# Mutating a helical minibinder against a peptidase M15A domain

The target is a peptidase M15A C-terminal domain-containing protein, and the sequence used here may be just one domain of it.

Target sequence: MYVPKHFKLTELVPKAIYQKYKIRGDAWLMRVLFDERLLRVIDTIRESFGPMVINDWAWNGKNQWRGFRSPQCGVGATLSQHRFGRAVDMIPREVHPDIIRDDILEDQMGCAYRDIGGLEMNISWLHIDVRGRDQNGKIMLFNFT

The starting binder is a helical miniprotein of 67 residues.

Starting sequence: MTREEMRRRLRELARRVEGGELDDEIYIRILAAFREAGVADEAAARARDRKGLARALRRLLEREERR

Predicted starting complex, target first:
Amino acid sequence: MYVPKHFKLTELVPKAIYQKYKIRGDAWLMRVLFDERLLRVIDTIRESFGPMVINDWAWNGKNQWRGFRSPQCGVGATLSQHRFGRAVDMIPREVHPDIIRDDILEDQMGCAYRDIGGLEMNISWLHIDVRGRDQNGKIMLFNFT
Amino acid sequence: MTREEMRRRLRELARRVEGGELDDEIYIRILAAFREAGVADEAAARARDRKGLARALRRLLEREERR
């Protein structure tokens, strides 16, 4: 199982889930909740573009639903990619999300981003997921106006 | 965990989800079962509702019963 170099489990899961299951160990919970491809690609993005904020509940923030989402979450689609550990919403600290999206789209056929299958466009954060790409091998783009 | 144990756990989870149970504990047990069976598959991720998830569990159970 791939373990992220730049993200702790507390950044990736809701508070209640972490607290309930931490006794089983971080490695177990990571393996159960996440697609390894997502974990690899968020490290790649972090290494290329600097720090990213996902959940911040572990340091007194209010955000706990930007990574894994359980049935308790009322935000987003009932069966979103977040519910299978295949999506993350990140706030880049050093660059506008459009810069990262543009780089992903320019190099989508290359190795760095090959597991990315979905991007949300025209939003102030970076949503990525590892869903299946379209029939031409291109990333699925979602606009929320 | 043995194959027979896996099958028993899958039957229990399927019955509970079919009966209307889908809280966080049950959901995480379902995900653990998919990961343990080696099914990180798009079909399970495509379940649209509780009944779809129960059908995915039953398909996994059928696969395990054939092994």

The site combines hydrophobic target residues (I17, Y21, V32, L33, F68, P71, L79 and F84) with charged ones (K20, R31, D35, R37 and R86). The binder meets it with helix 2, helix 3 and nearby loops. All structures here are models, and every effect on binding is a prediction drawn from them. Each step mutates the incumbent, the best design so far, and is compared with it.

## The flanks of the interface

Step 1 is E36L + A47V. Binder E36 lies in helix 2 and A47 in the loop after helix 3, and neither has a steady target contact. Computed binding goes up sharply, and this variant becomes the incumbent. V47 packs against target L79 and F84, while L36 has no steady partner. The larger valine plausibly buries more hydrophobic surface, though the two mutations cannot be credited separately.

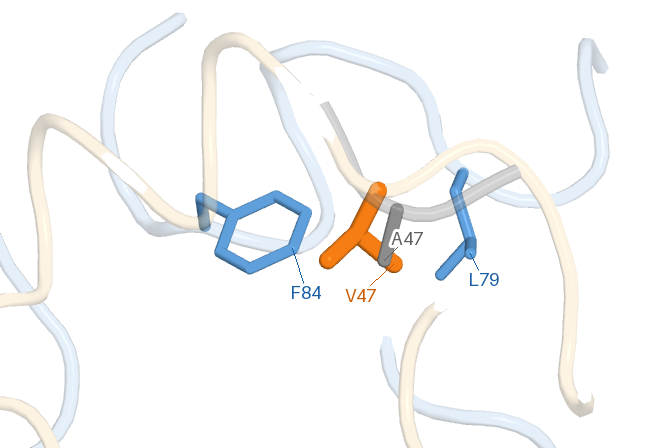
A47V beside target L79 and F84, with the old side chain gray, the new one orange and target residues blue. The close-ups each come from a single predicted structure, whose polar contacts are dashed; the text counts only contacts that most of the models share.

## Helices 2 and 3 around target F84 and D35

Step 2 is L31M + D41E + A44I. Binder L31 packs on target F68 and F84, and A44 on F84 and R86. D41 forms salt bridges with target R37 and R86 but sits near the like-charged D35. The combination is expected to help, and all three mutations are carried forward.

M31 and I44 keep only F84, and E41 rests against target D35 without the salt bridges. Binder R35 gains a hydrogen bond to the backbone of target F34, and L36 reaches target R31, while L22 and D24 lose some packing. A better fit around F84 is possible, but these mixed changes do not clearly explain the gain.

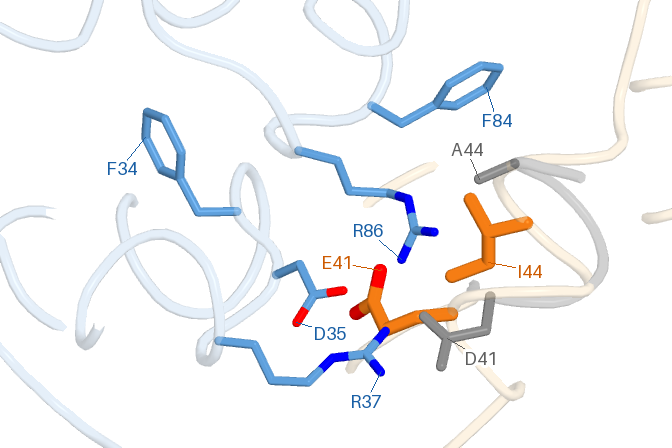
D41E and A44I with target F34, D35, R37, F84 and R86.

Step 3 is E25F + R35I + E41D. Binder E25 forms a salt bridge with target K20, and E41 lies against D35. Binder R35 hydrogen-bonds to the backbone of target V32, L33, F34 and F84. Computed binding drops steeply, and the model cannot place the variant with confidence. Phenylalanine cannot form the salt bridge, nor isoleucine those hydrogen bonds, so either loss could contribute.

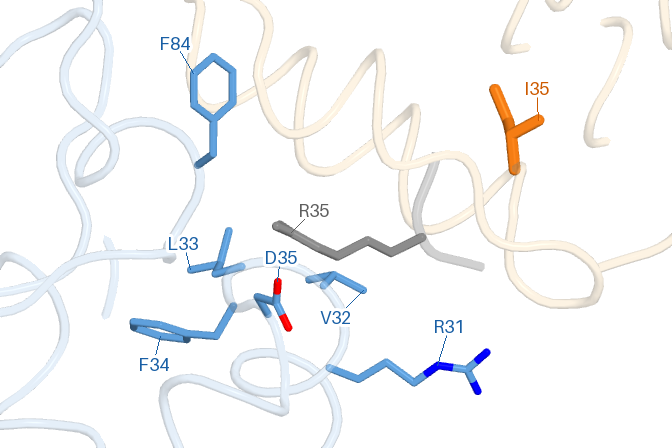
R35I laid onto the earlier design's pose, near target V32, L33, F34 and F84.

Step 4 is L36E + E41D + R63E. Binder L36 packs on target R31 and V32, E41 touches D35, and R63 in helix 4 has no steady target contact. This set is expected to hurt considerably. Neither E36 nor E63 finds a partner, and D41 stays against target D35. Binder I28 loses target L33, and R35 loses its bonds to L33 and F34, suggesting that helix 2 sits less snugly.

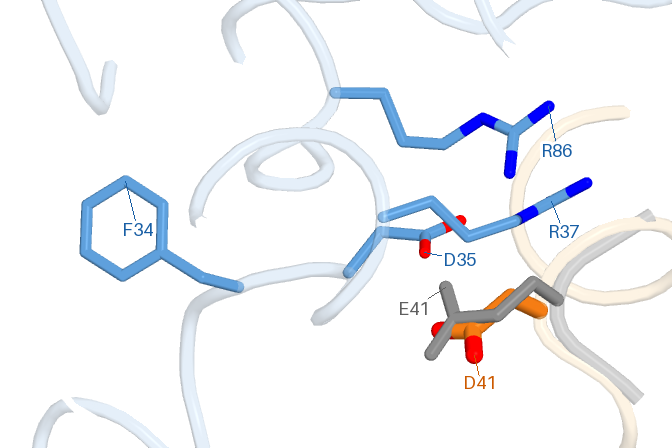
E41D among target F34, D35, R37 and R86.

## The start of helix 2 and its neighbors on helix 3

Step 5 is E25M + Y27M. Binder E25 pairs with target K20, while Y27 packs on target F68 and P71 and hydrogen-bonds to the R83 backbone. Computed binding falls a long way, leaving no reliable pose. Methionine offers neither a charge nor a hydroxyl-bearing ring, which probably weakens this end of the helix.

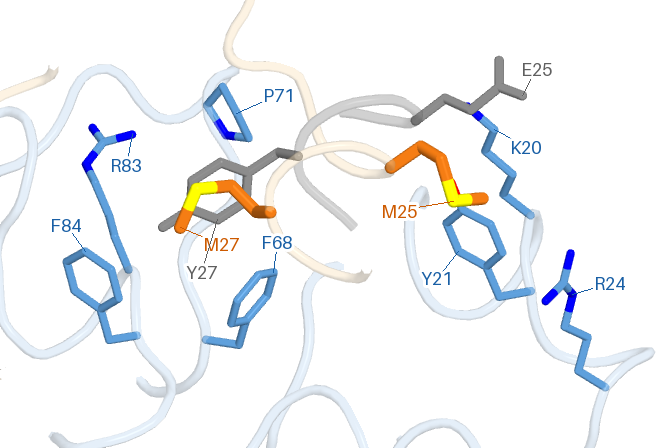
E25M and Y27M with target K20, F68, P71 and R83.

Step 6 is E41F + A45I, both in helix 3. Binder E41 touches target D35, and A45 packs on F84 and R86. The pair is expected to hurt badly. Both new side chains pack on target F84, and binder E42 gains a salt bridge with R86. However, binder R35 trades its bonds to the L33 and F84 backbone for one to target R31. The added bulk may push the arginine out of place.

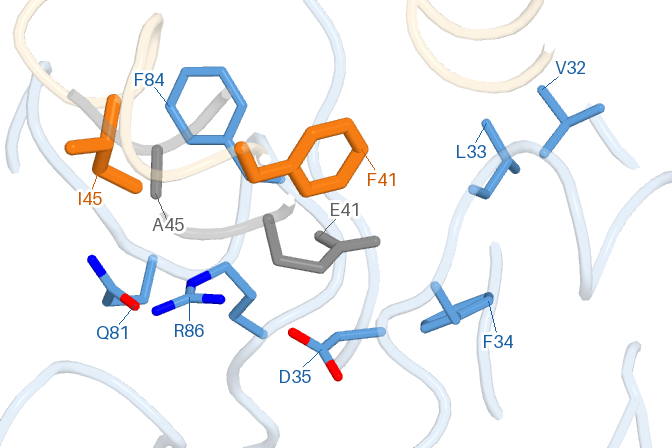
E41F and A45I near target L33, D35, F84 and R86.

Step 7 is E25F + M31V, replacing the binder's partner for target K20 and a methionine that packs on F84. Computed binding goes down heavily, and the binder's position becomes uncertain. The salt bridge is no longer possible, and the short, branched valine may not reach target F84.

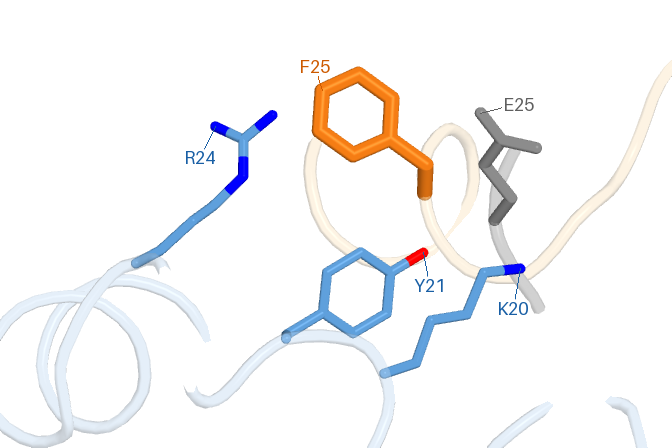
E25F near target K20, Y21 and R24.

Step 8 is Y27F + I28W. Binder Y27 contacts target F68, P71 and R83, and I28 nestles against I17, Y21 and L33. A large loss of binding is predicted, with no trustworthy placement. Phenylalanine lacks the hydroxyl that can bond to target R83, and tryptophan may be too big for the space isoleucine fills.

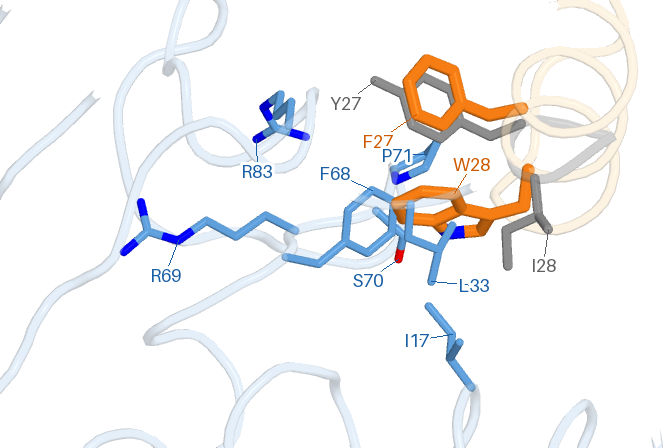
Y27F and I28W laid onto the earlier design's pose, with target I17, L33, F68, P71 and R83.

Step 9 is Y27E + A32L + L36V, along one face of helix 2. Binder Y27 lies on target F68 and P71, A32 on V32, and L36 on R31 and V32. These mutations are expected to hurt greatly, and the model settles on no clear arrangement. Glutamate is a poor match for a nonpolar patch, and leucine may crowd target V32.

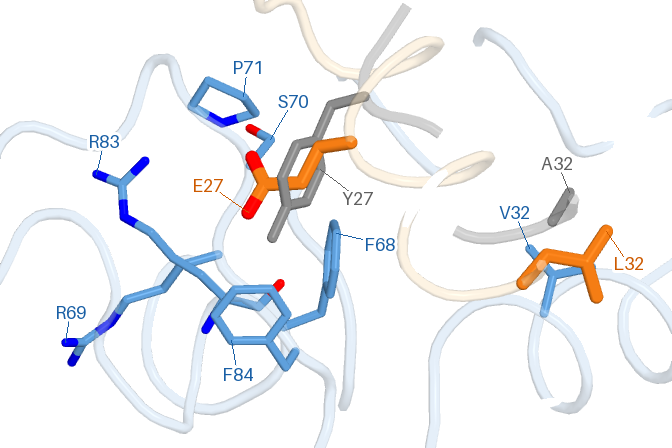
Y27E and A32L with target V32, F68, P71 and R83.

Step 10 is E25I + A45F. Binder E25 bridges to target K20, and A45 sits against F84 and R86. Computed binding ends up far lower, without a dependable pose. Besides the missing charge at binder position 25, a ring in place of alanine's methyl group could hold helix 3 away from the target.

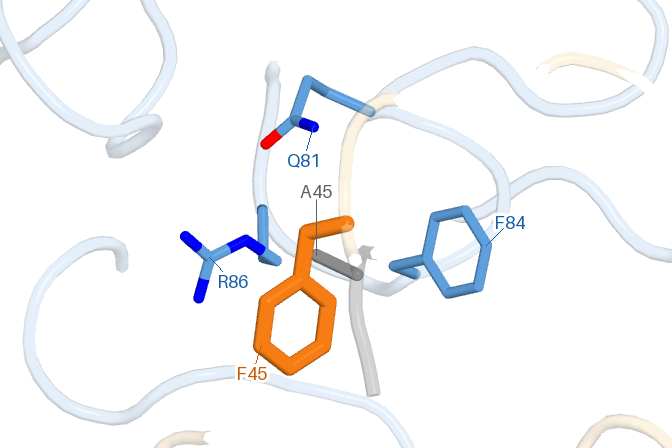
A45F beside target Q81, F84 and R86.

## The target's backbone near F34 and the surrounding packing

Step 11 is R35Y + E41I. Binder R35 bonds to the target backbone from V32 to F34 and at F84, while E41 lies against D35. The expected effect is strongly harmful. Y35 packs on target R31 and V32 but makes none of those hydrogen bonds, and I41 packs on F84. Binder L36 and R48 also lose target V32 and L79, respectively. New packing seems a poor substitute for arginine, which can donate to several backbone carbonyls at once.

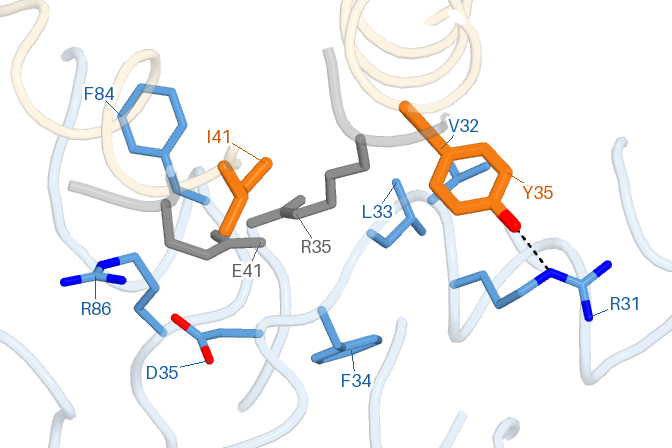
R35Y and E41I with target R31, V32, F34, D35 and F84.

Step 12 is I28T + I44V. Binder I28 packs on target I17, Y21 and L33, and I44 on F84. Computed binding declines sharply, and the complex cannot be modeled confidently. Both replacements are smaller and threonine is polar, so hydrophobic contact probably thins on both helices.

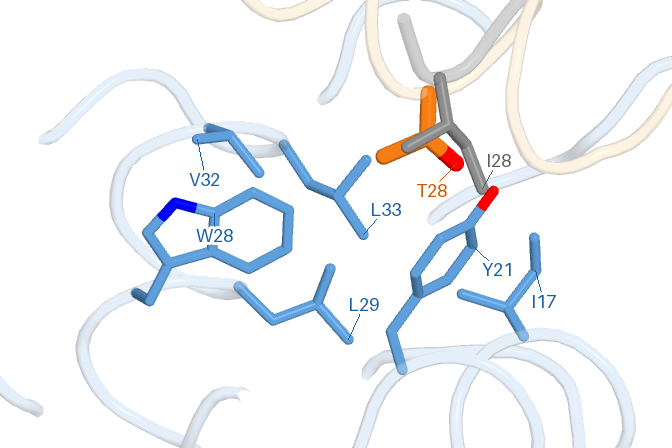
I28T facing target I17, Y21, V32 and L33.

Step 13 is L36E + E41D, which repeats step 4 without R63E. Binder L36 rests on target R31 and V32, and E41 on D35. The pair is expected to hurt substantially. E36 only grazes target R31 despite their opposite charges, and D41 remains against D35. Binder I28 again loses target L33, and R35 loses F34. The predicted loss therefore does not require R63E, though it cannot be divided between the other two mutations.

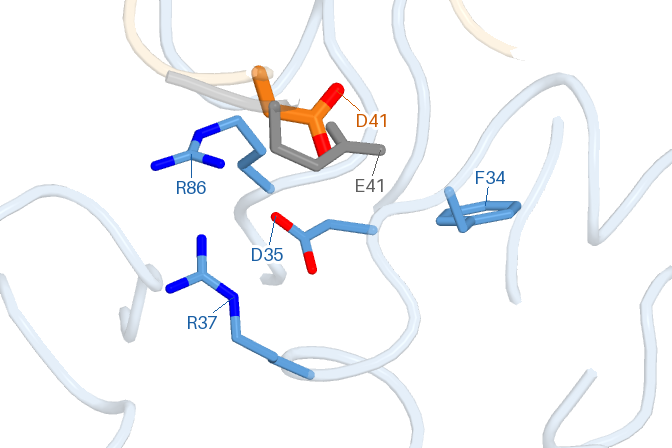
E41D near target F34, D35, R37 and R86.

## Charged edges and the loop after helix 3

Step 14 is E25Q + E41R, changing the binder glutamates beside target K20 and D35. Computed binding goes down by a wide margin. Q25 just brushes target K20 and Y21. R41 packs on target F34, D35 and R86 and bonds to the V32 backbone, while binder R35 loses its bonds to V32 and L33. The two binder arginines may compete for the same backbone, and neutral glutamine cannot preserve the salt bridge.

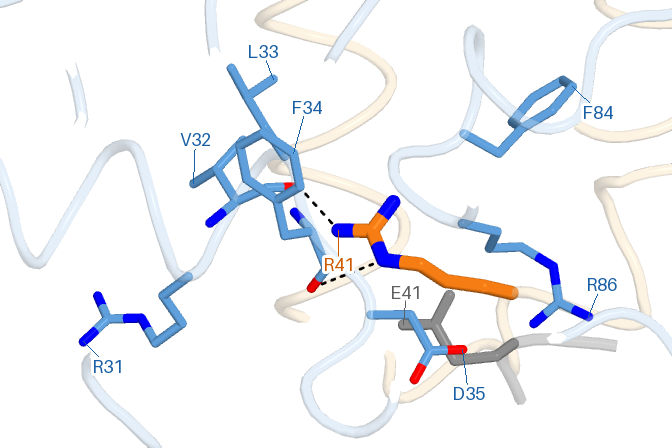
E41R with target V32, L33, F34, D35 and R86.

Step 15 is A32D + A45Y + R48L. Binder A32 packs on target V32, A45 on F84 and R86, and the loop residue R48 on L79. Together they are expected to hurt severely, and no convincing pose emerges. Aspartate would press a charge against valine, and tyrosine may be too bulky at position 45. The effect of R48L is unresolved.

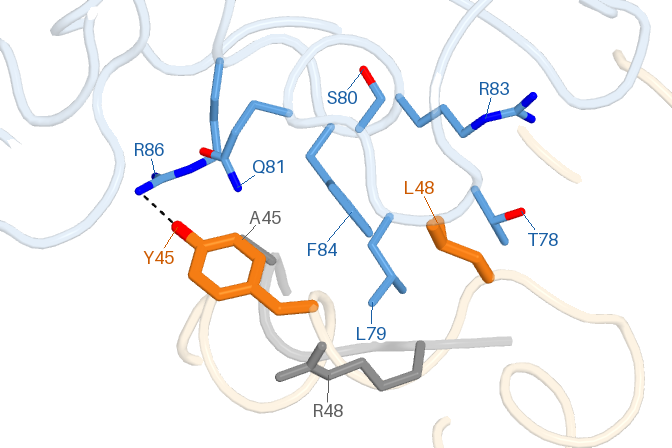
A45Y and R48L near target L79, Q81, F84 and R86.

Step 16 is E41D + V47A, restoring two starting residues. Binder E41 packs on target D35, while V47 now makes only slight contact with F84. Computed binding drops markedly. D41 keeps its like charge near target D35 but no longer packs on it, and A47 still skims F84. Such small contact changes do not explain so large a loss.

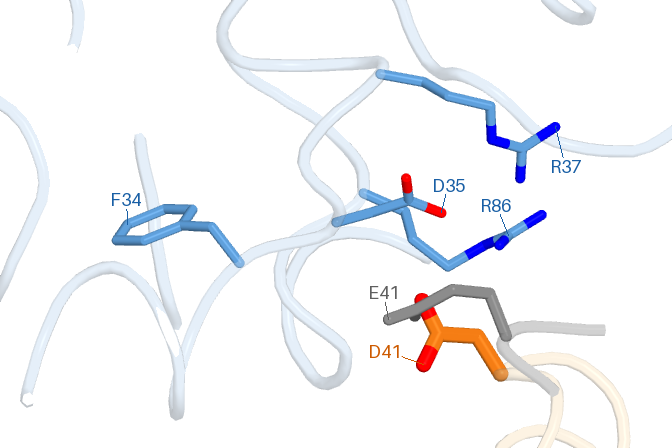
E41D alongside target F34, D35, R37 and R86.

## The complete interface

The best design is the incumbent from step 2, carrying L31M + E36L + D41E + A44I + A47V. Its computed binding is far above that of the start, and its interface is modeled with confidence.

Final sequence: MTREEMRRRLRELARRVEGGELDDEIYIRIMAAFRLAGVAEEAIARVRDRKGLARALRRLLEREERR

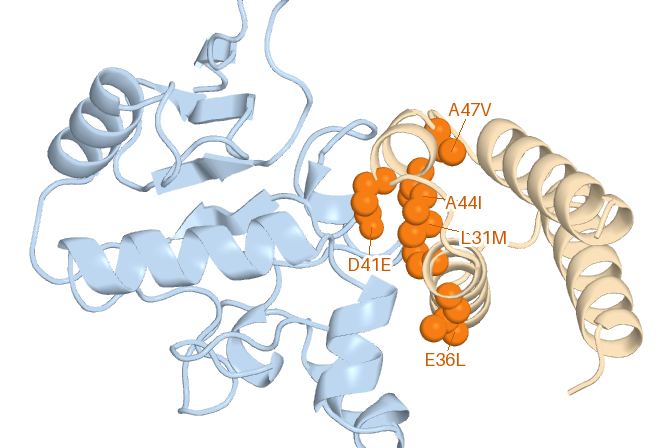
The whole final complex, with the target pale blue, the binder pale orange and side chains that differ from the start as orange spheres.

## What the target wants from a binder

Every step combines mutations, so preferences at single positions are inferences.

On binder helix 2, the predictions favor a mix of polar anchors and fitted hydrophobic residues. R35 bonds to the target backbone around F34, E25 pairs with target K20, and Y27 covers target F68 and P71 while bonding to R83. D24, never mutated, bonds to target S70 and Q72. Binder position 28 suits an isoleucine against target I17, Y21 and L33. Beside target V32, the predictions favor a small alanine at 32 and a leucine at 36.

Target F84 gathers binder M31, I44 and A45, with V47 at the margin. Nearby, binder R48 rests on target L79, and E42 pairs with target R37. Glutamate is the favored residue at binder position 41, although the contacts do not show why it is tolerated beside target D35.

The predictions argue against removing the charge at binder position 25, replacing Y27 or R35, resizing I28, enlarging the alanines at 32 and 45, or putting an acid at 32 or 36. They also disfavor new side chains that gain contacts while disturbing the backbone hydrogen bonds of binder R35.